Point mutations in an antibody Fv modeled against a bacterial glyoxalase-family protein

The starting design was an antibody Fv modeled on a bacterial glyoxalase/fosfomycin resistance/dioxygenase domain-containing protein. Its third heavy-chain loop lay along a target strand, while its three light-chain loops covered that strand and a neighboring helix. All structures and binding effects described here were computed, and none was tested by experiment.

Target sequence: MATKLTPMIHVPDVRAAADWYVALGFALIGYNPTCSDTEVWDWAALRLGPTGLMFNLGGQSSEAPRREVDLYIDTDALDVLWSRLRDRAEIVEPPHATEYGRREFIIRDLNRFWITFGQPVAR

Starting design: VH: QVQLQQSGAELVRAGSSVKMSCKASGYTFTSSDMNWVKQRPGQGLEWIGYIDPKSGKTSYNEKFKGKTTLTVDRSSSTAYMQLRSLTSEDAAVYFCARILKEYGGVKVRLTDSWGQGTTLTVSS VL: DIQMTQTTSSLSASLGDRVTISCRASQDVSTLVNWYQQKPDGTVKLLIYYAQNLYSGVPSRFSGSGSGTDYSLTISNLEHEDIATYFCQQIRKRSWTFGGGTKLEIK

Computed backbone of the complex, before any changes:
């Protein structure tokens, strides 16, 4: 039986992408150097709670302002994350309430993927 | 059960060389790299270098290049470290330690299993 | 080289205590930090890898945390077998450097 989905994202610099997401709060769980003497990585795996993300080397950055997919990250501490990230990340949308009962903000990662952080509106 | 059995204590004259061994068992010797680590009295640890037993390729801490030679004998699953031109600064305990390359289905680089250490004493 | 500093060289504690051992890197190591235990007889074991991942067979009372330049190892509910010297190591950039160690003793 299938048990888990893990996206594998192609990026031009796996080590840089892994570092960026580790700083965001992901946990590094594995990586592969391209050869034994290099600090250049061709693969990395990261965990966020029960979910995860992988990077592969060889991705092609688009010059368009947005990539084809977004990441959506649930949080229980939206305002804490916002205060941490507002001056350290490229902001697409500041915190706002949505019509579907969530508060959200949107940032852009180092490779122009949009990341939405979301939390249910408090009762 | 992974084991790294290191050769016994050495008492060696200053200016000479010593070669110590680390025999691996309980895993496929060529599936992992082998680290070497120095510990002098006063509790500091220093990374010396590692060797890939499959290819024989090495990577050294610059501080130990010229002092140290790492080799393997694949047929006996044994790693070796030679120290040359010994001085009192070389008196220490030396560890071999496996670098595991796969854990839990993912690629890693973990120094997970350590030998018991070889004590080197240098006499004048 | 990246310097790893464990400012506390010796720490005294009682059985059942919670202790925290700190390790500071001279530059960002992006959670590429491992923790090792060296028993009085000299044997060395890996406890924690990549800052927070518990290695196989290590009791759950051990935990690791940190990011950037500041890392820590926490031992909850201290037991006799935890008497040891604890070392951090960065593996971000060669040469892979160790902290100076923190010796844990029982009062």
């Amino acid at each position: 039986m299938a048990t888990k989905l893990t996206p594998m994202i192609h990026v031009p610099d796996v080590r840089a992408a892994a570092d960026w997401y580790v700083a965001l709060g992901f946990a590094l769980i594995g990586y592969n150097p391209t050869c034994s003497d290099t600090e250049v990585w061709d693969w990395a795996a990261l965990r966020l709670g029960p979910t995860g993300l992988m990077f592969n080397l060889g991705g092609q950055s688009s010059e368009a302002p947005r990539r084809e997919v977004d990441l959506y990250i649930d949080t229980d501490a939206l305002d804490v994350l916002w205060s941490r990230l507002r001056d350290r990340a490229e902001i697409v949308e500041p915190p706002h309430a949505t019509e579907y009962g969530r508060r959200e903000f949107i940032i852009r990662d180092l490779n122009r993927f949009w990341i939405t952080f979301g939390q249910p509106v408090a009762r | 059960q992974v084991q790294l059995q290191q050769s016994g204590a050495e008492l060696v004259r200053a200016g000479s060389s010593v070669k110590m061994s680390c025999k691996a068992s309980g895993y496929t010797f060529t599936s992992s790299d082998m680290n070497w680590v120095k510990q002098r009295p006063g509790q500091g640890l220093e990374w010396i270098g590692y060797i890939d037993p499959k290819s024989g390729k090495t990577s050294y801490n610059e501080k130990f290049k010229g002092k140290t030679t790492l080799t393997v004998d694949r047929s006996s699953s044994t790693a070796y470290m030679q120290l040359r031109s010994l001085t009192s600064e070389d008196a220490a305990v030396y560890f071999c330690a496996r670098i595991l390359k796969e854990y839990g289905g993912v690629k890693v680089r973990l120094t997970d299993s350590w030998g018991q250490g070889t004590t080197l004493t240098v006499s004048s | 080289d990246i310097q790893m500093t464990q400012t506390t060289s010796s720490l005294s504690a009682s059985l059942g205590d919670r202790v925290t051992i700190s390790c500071r890197a001279s530059q960002d190591v992006s959670t590429l930090v491992n923790w090792y235990q060296q028993k009085p007889d000299g044997t060395v074991k890996l406890l924690i890898y990549y800052a927070q991942n518990l290695y196989s067979g290590v009791p759950s009372r051990f935990s690791g945390s940190g990011s950037g330049t500041d890392y820590s190892l926490t031992i909850s509910n201290l037991e006799h077998e935890d008497i040891a010297t604890y070392f951090c190591q960065q593996i971000r950039k060669r040469s892979w450097t160790f902290g100076g160690g923190t010796k844990l003793e029982i009062k």

Heavy- and light-chain residues carry the prefixes H: and L:, and unprefixed residues belong to the target. Numbering is sequential along each chain and follows no antibody scheme.

In CDR-H3, H:V106, H:K107 and H:R109 together covered Y31, N32, P33 and W43. The light chain met R15, D19 and V22 on the helix and the strand from A27 to Y31, and also reached W41 and R47. Each design added one mutation to the template, the highest-ranking design at that point, and was compared with it.

Design 1. H:T58K lengthened a CDR-H2 side chain that had no stable contact with the target and gave it a positive charge. Predicted binding was essentially unchanged. The lysine also found no partner, probably because the position lay too far from the interface, and the starting design remained the template.

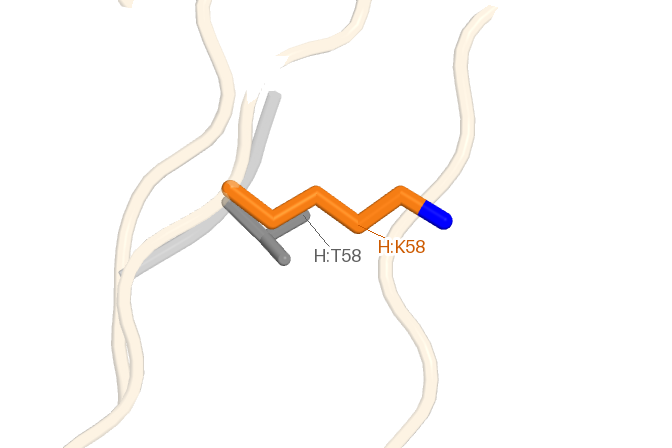
H:T58K, with the old side chain in gray and the new one in orange; target residues, blue in other close-ups, are too distant to be drawn. Dashes in these pictures mark polar contacts in a single prediction; the text goes by what most predictions agree on, which may be fewer bonds.

Design 2. H:V106I added one carbon to a CDR-H3 residue that rested against W43. The design ranked higher and became the template. Isoleucine kept the same partner, so the gain may have come from a slightly larger hydrophobic side chain fitting more closely against the tryptophan ring.

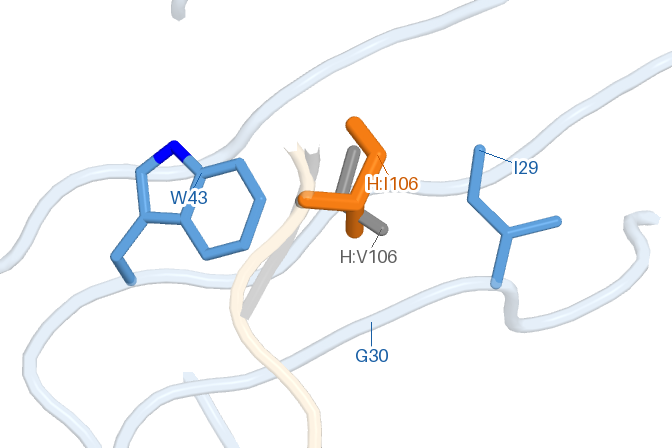
H:V106I beside target residues I29, G30 and W43.

Design 3. L:L32E placed an acid in CDR-L1, where leucine had packed against L28, Y31 and W41. The mutation was predicted to strengthen binding and joined H:V106I in the template. Glutamate lost the contacts with L28 and Y31, stayed against W41 and formed a salt bridge with R15. Pairing with that arginine apparently outweighed both the lost packing and the nearby negative charge of D19.

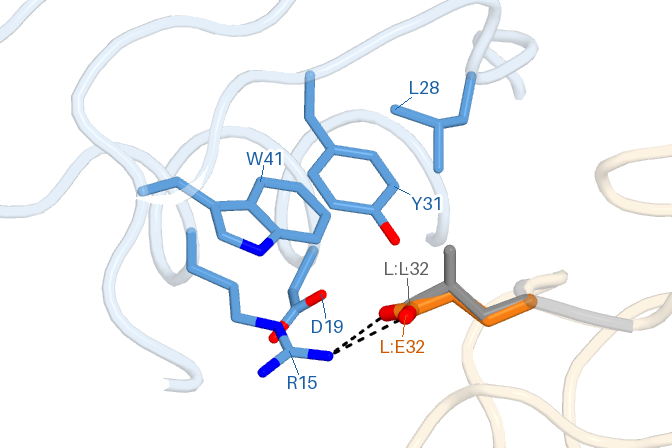
L:L32E among target residues R15, D19, L28, Y31 and W41.

Design 4. L:V29I enlarged a CDR-L1 valine that made no persistent target contact. The design ranked about level with the template and was not kept. Isoleucine did not engage the target either, suggesting that an extra carbon offered little without a target surface to meet.

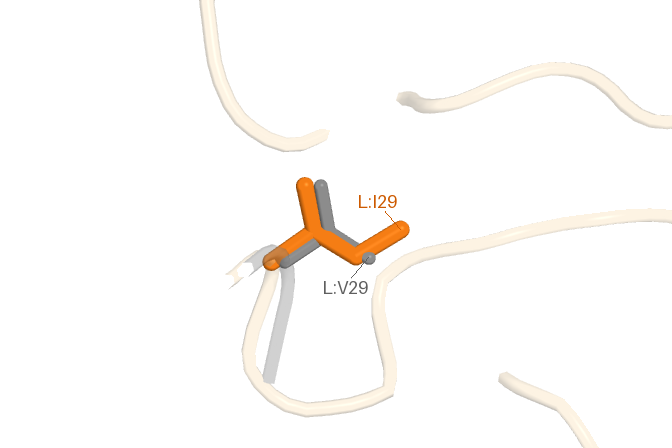
L:V29I, with no target residue near enough to be drawn.

Design 5. L:R92Y replaced a CDR-L3 arginine that formed a salt bridge with D19, lay against R15 despite their like charges, and hydrogen-bonded to R15 through its backbone. Predicted binding was reduced, and the arginine was retained. Tyrosine preserved only the backbone bond. Losing the salt bridge and the packing probably cost more than was gained by removing the repulsion between the two arginines.

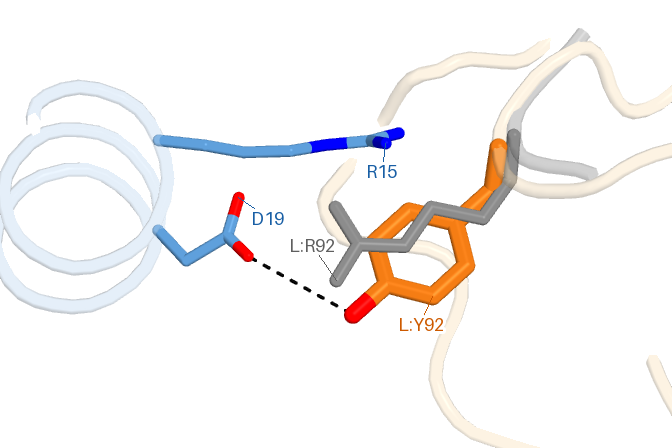
L:R92Y with target residues R15 and D19.

Design 6. H:D33N neutralized a CDR-H1 aspartate that grazed S36 in a target loop. This left predicted binding much as it was, and the template stood. Asparagine made no lasting contact, so neither the charge nor the marginal contact appeared to contribute much.

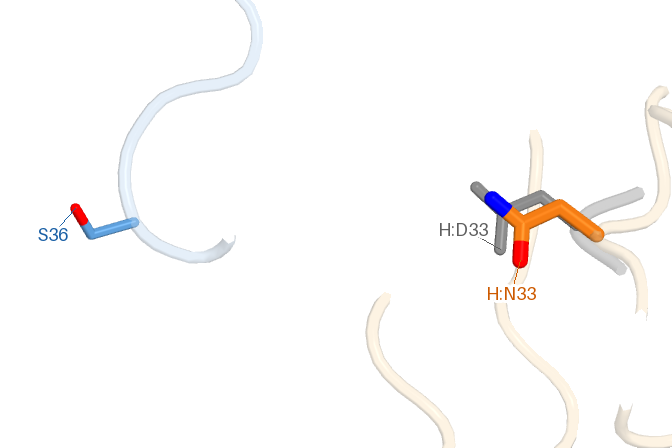
H:D33N near target residue S36.

Design 7. H:Y103L exchanged an aromatic side chain for an aliphatic one at a CDR-H3 position with no regular target partner. The ranking hardly moved, and the mutation was set aside. Leucine likewise stayed off the target, although it belonged to a loop that formed part of the interface.

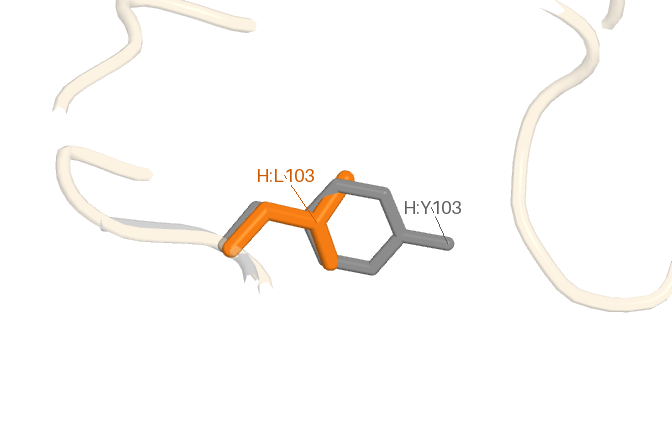
H:Y103L, with no target residue within drawing distance.

Design 8. H:V108W put a large aromatic ring in CDR-H3, where valine had lightly touched I29, G30 and Y31. The design ranked far lower and was discarded. The Fv could no longer be placed on the target with confidence, so no new contacts could be assigned. One plausible explanation is that the valine sat too close to the strand to leave room for tryptophan.

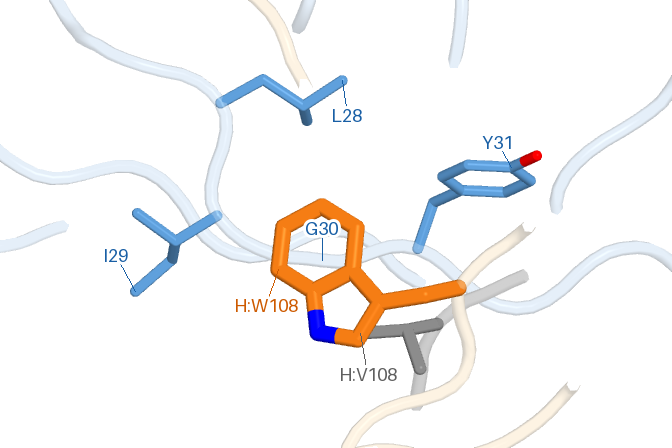
H:V108W alongside target residues L28, I29, G30 and Y31.

Design 9. H:S59Y extended a CDR-H2 residue that only just reached D37. Predicted binding showed no clear change, and the template kept its serine. Tyrosine did form a hydrogen bond with S36, but a bond to this loop may have done little more than replace one with water.

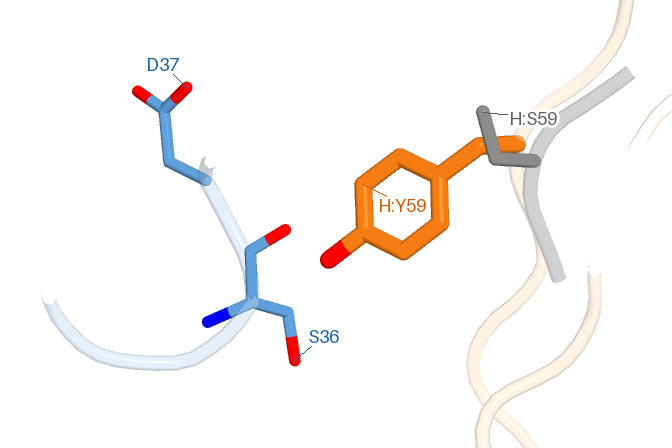
H:S59Y with target residues S36 and D37.

Design 10. H:Y50L replaced a CDR-H2 tyrosine that hydrogen-bonded to the backbone of S36. The design ranked alongside the template and was not adopted. Leucine had no consistent target contact, while L:R94 gained a hydrogen bond to the S36 backbone. Either the new bond compensated, or the original one had been worth little.

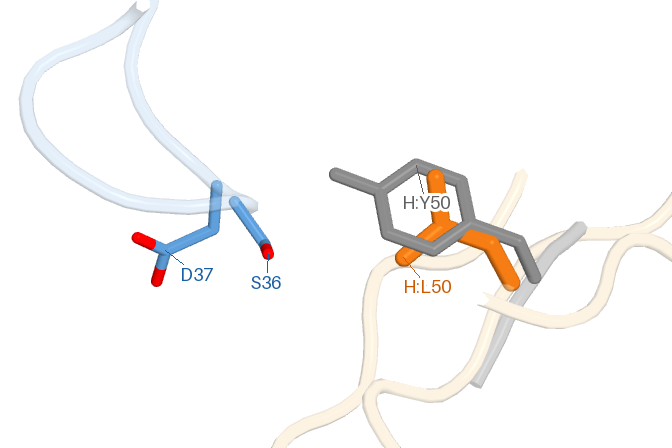
H:Y50L near target residues S36 and D37.

Design 11. L:Y49L altered a framework tyrosine, just before CDR-L2, that brushed I29. The mutation was predicted to weaken binding and was dropped. Leucine lost that contact, but so faint a contact did not readily explain the result. The ring may also have supported neighboring binder residues in their positions against the strand.

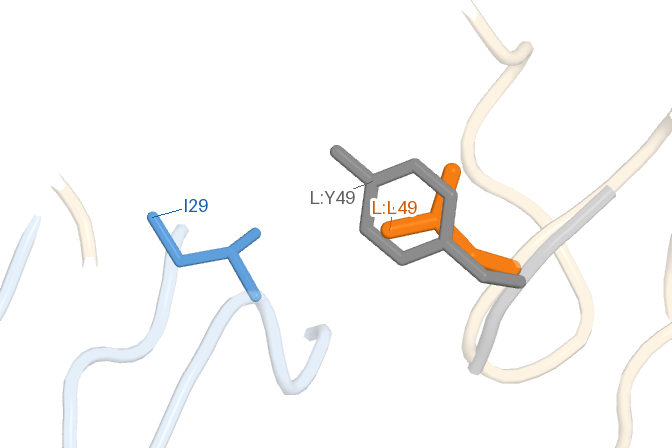
L:Y49L beside target residue I29.

Design 12. L:Y50K substituted a flexible, charged side chain for the CDR-L2 tyrosine that lay across L28, I29 and Y31. Predicted binding was sharply reduced, and the tyrosine stayed. Modeling gave no reliable arrangement of the complex, leaving the lysine's contacts unknown. This largely hydrophobic patch probably suited a broad ring and offered nothing to offset the cost of burying a charge.

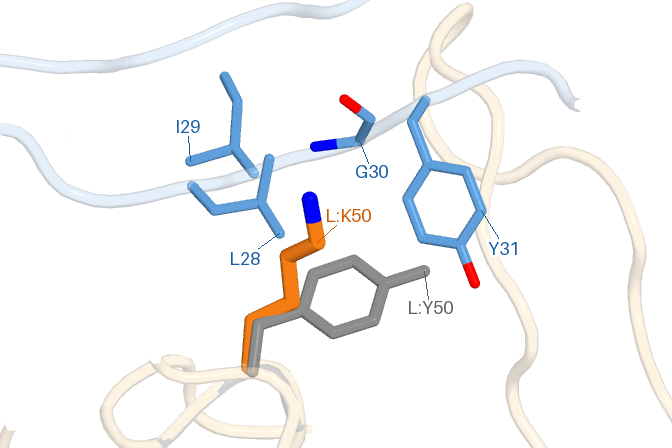
L:Y50K laid onto the template's pose, with target residues L28, I29, G30 and Y31.

Design 13. H:Y50N put a short polar residue in place of the heavy-chain tyrosine bonded to the S36 backbone. Predicted binding was about the same, and the template was retained. Asparagine made no stable contact, and this time no substitute bond appeared elsewhere. Taken with design 10, this suggested that the tyrosine's hydrogen bond was dispensable.

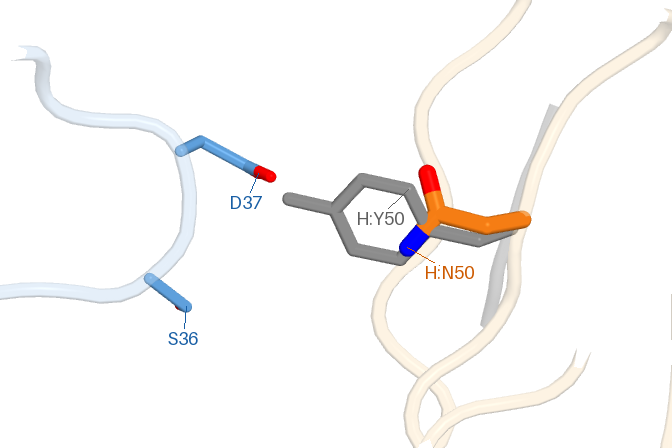
H:Y50N with target residues S36 and D37.

Design 14. H:K107I changed a CDR-H3 lysine that packed against N32 and W43 and shared a backbone-to-backbone hydrogen bond with Y31. The design ranked lower and was not carried forward. Isoleucine kept all of these contacts and added packing against Y31, so the contacts did not account for the loss. A branched, nonpolar side chain may have been a poor neighbor for N32 or strained the loop.

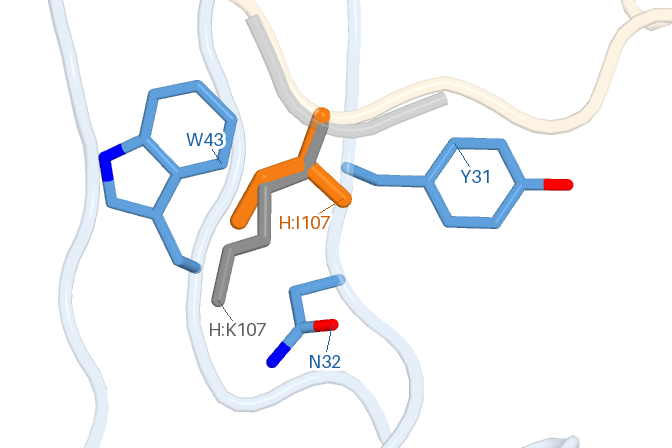
H:K107I among target residues Y31, N32 and W43.

Design 15. H:S59D introduced a negative charge at the CDR-H2 serine that skimmed D37. There was no appreciable shift in rank, and serine was again kept. Aspartate made no persistent contact, although the backbone of L:R94 gained a hydrogen bond to E39. As in design 9, an added bond to this target loop seemed to count for little.

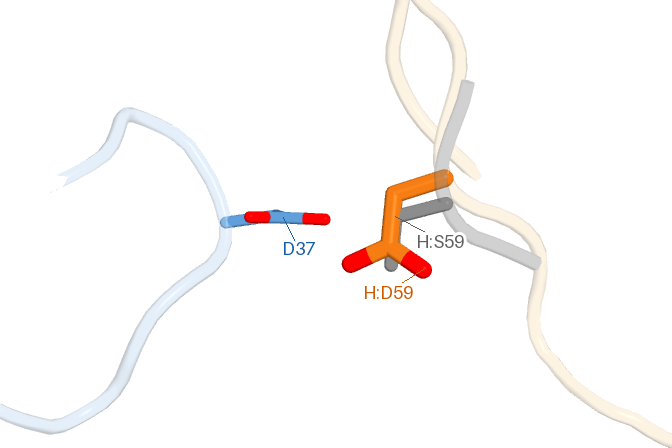
H:S59D near target residue D37.

Design 16. H:K107S shortened and neutralized the lysine that lay against N32 and W43 and paired its backbone with that of Y31. Predicted binding was effectively unchanged, so the template kept lysine. Serine preserved those contacts and added hydrogen bonds to N32 and the Y31 backbone. These may have offset the loss of the longer side chain; together with design 14, the result suggested that polarity or shape mattered more here than charge.

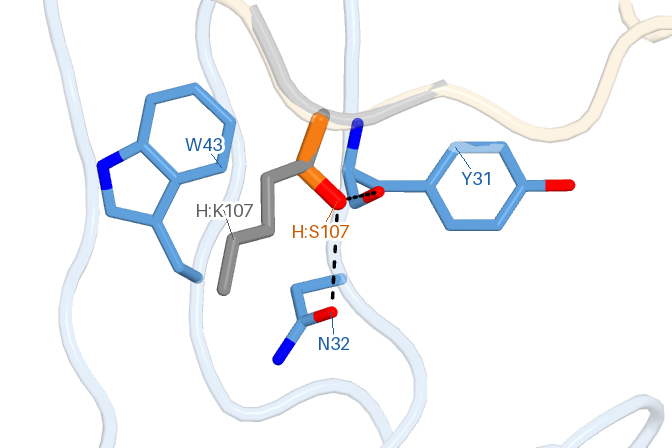
H:K107S with target residues Y31, N32 and W43.

The best design overall was design 3, which carried H:V106I and L:L32E. Its predicted binding was greatly improved over the starting design, and its interface was modeled with confidence.

Final design: VH: QVQLQQSGAELVRAGSSVKMSCKASGYTFTSSDMNWVKQRPGQGLEWIGYIDPKSGKTSYNEKFKGKTTLTVDRSSSTAYMQLRSLTSEDAAVYFCARILKEYGGIKVRLTDSWGQGTTLTVSS VL: DIQMTQTTSSLSASLGDRVTISCRASQDVSTEVNWYQQKPDGTVKLLIYYAQNLYSGVPSRFSGSGSGTDYSLTISNLEHEDIATYFCQQIRKRSWTFGGGTKLEIK

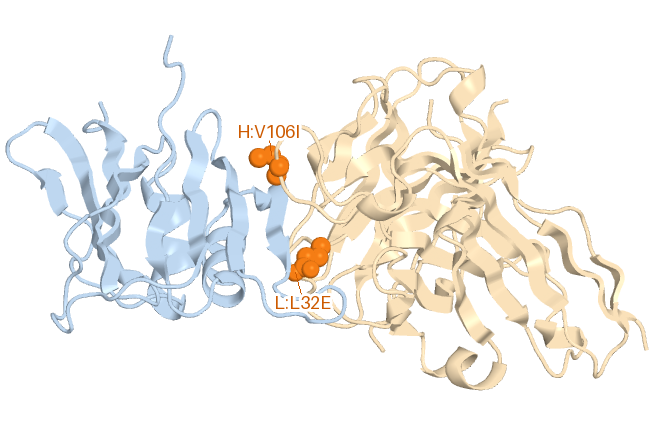
The whole final complex, with the target in pale blue, the binder in pale orange and the side chains changed by H:V106I and L:L32E as orange spheres.

The predictions favored a binder that combined hydrophobic packing on the target's strands with complementary charges on its helix. On the strands, they favored isoleucine at H:106, which met both I29 and W43 in the final model, and an aromatic ring at L:50 across L28, I29 and Y31, with tyrosine kept beside it at L:49. Position H:107 paired its backbone with Y31 and accepted either of the polar residues lysine and serine. On the helix, the preferred partners were an acid at L:32 for R15 and an arginine at L:92 for D19. H:R109, L:S30, L:T31, L:Q52 and L:N53 also contacted the target but were never varied, so their preferences remained unknown.

The predictions argued most strongly against a bulky ring at H:108 and lysine at L:50, and also against isoleucine at H:107, leucine at L:49 and giving up the salt bridge at L:92. Mutations away from the interface, and hydrogen bonds gained or lost along the loop from S36 to E39, made little difference to predicted binding.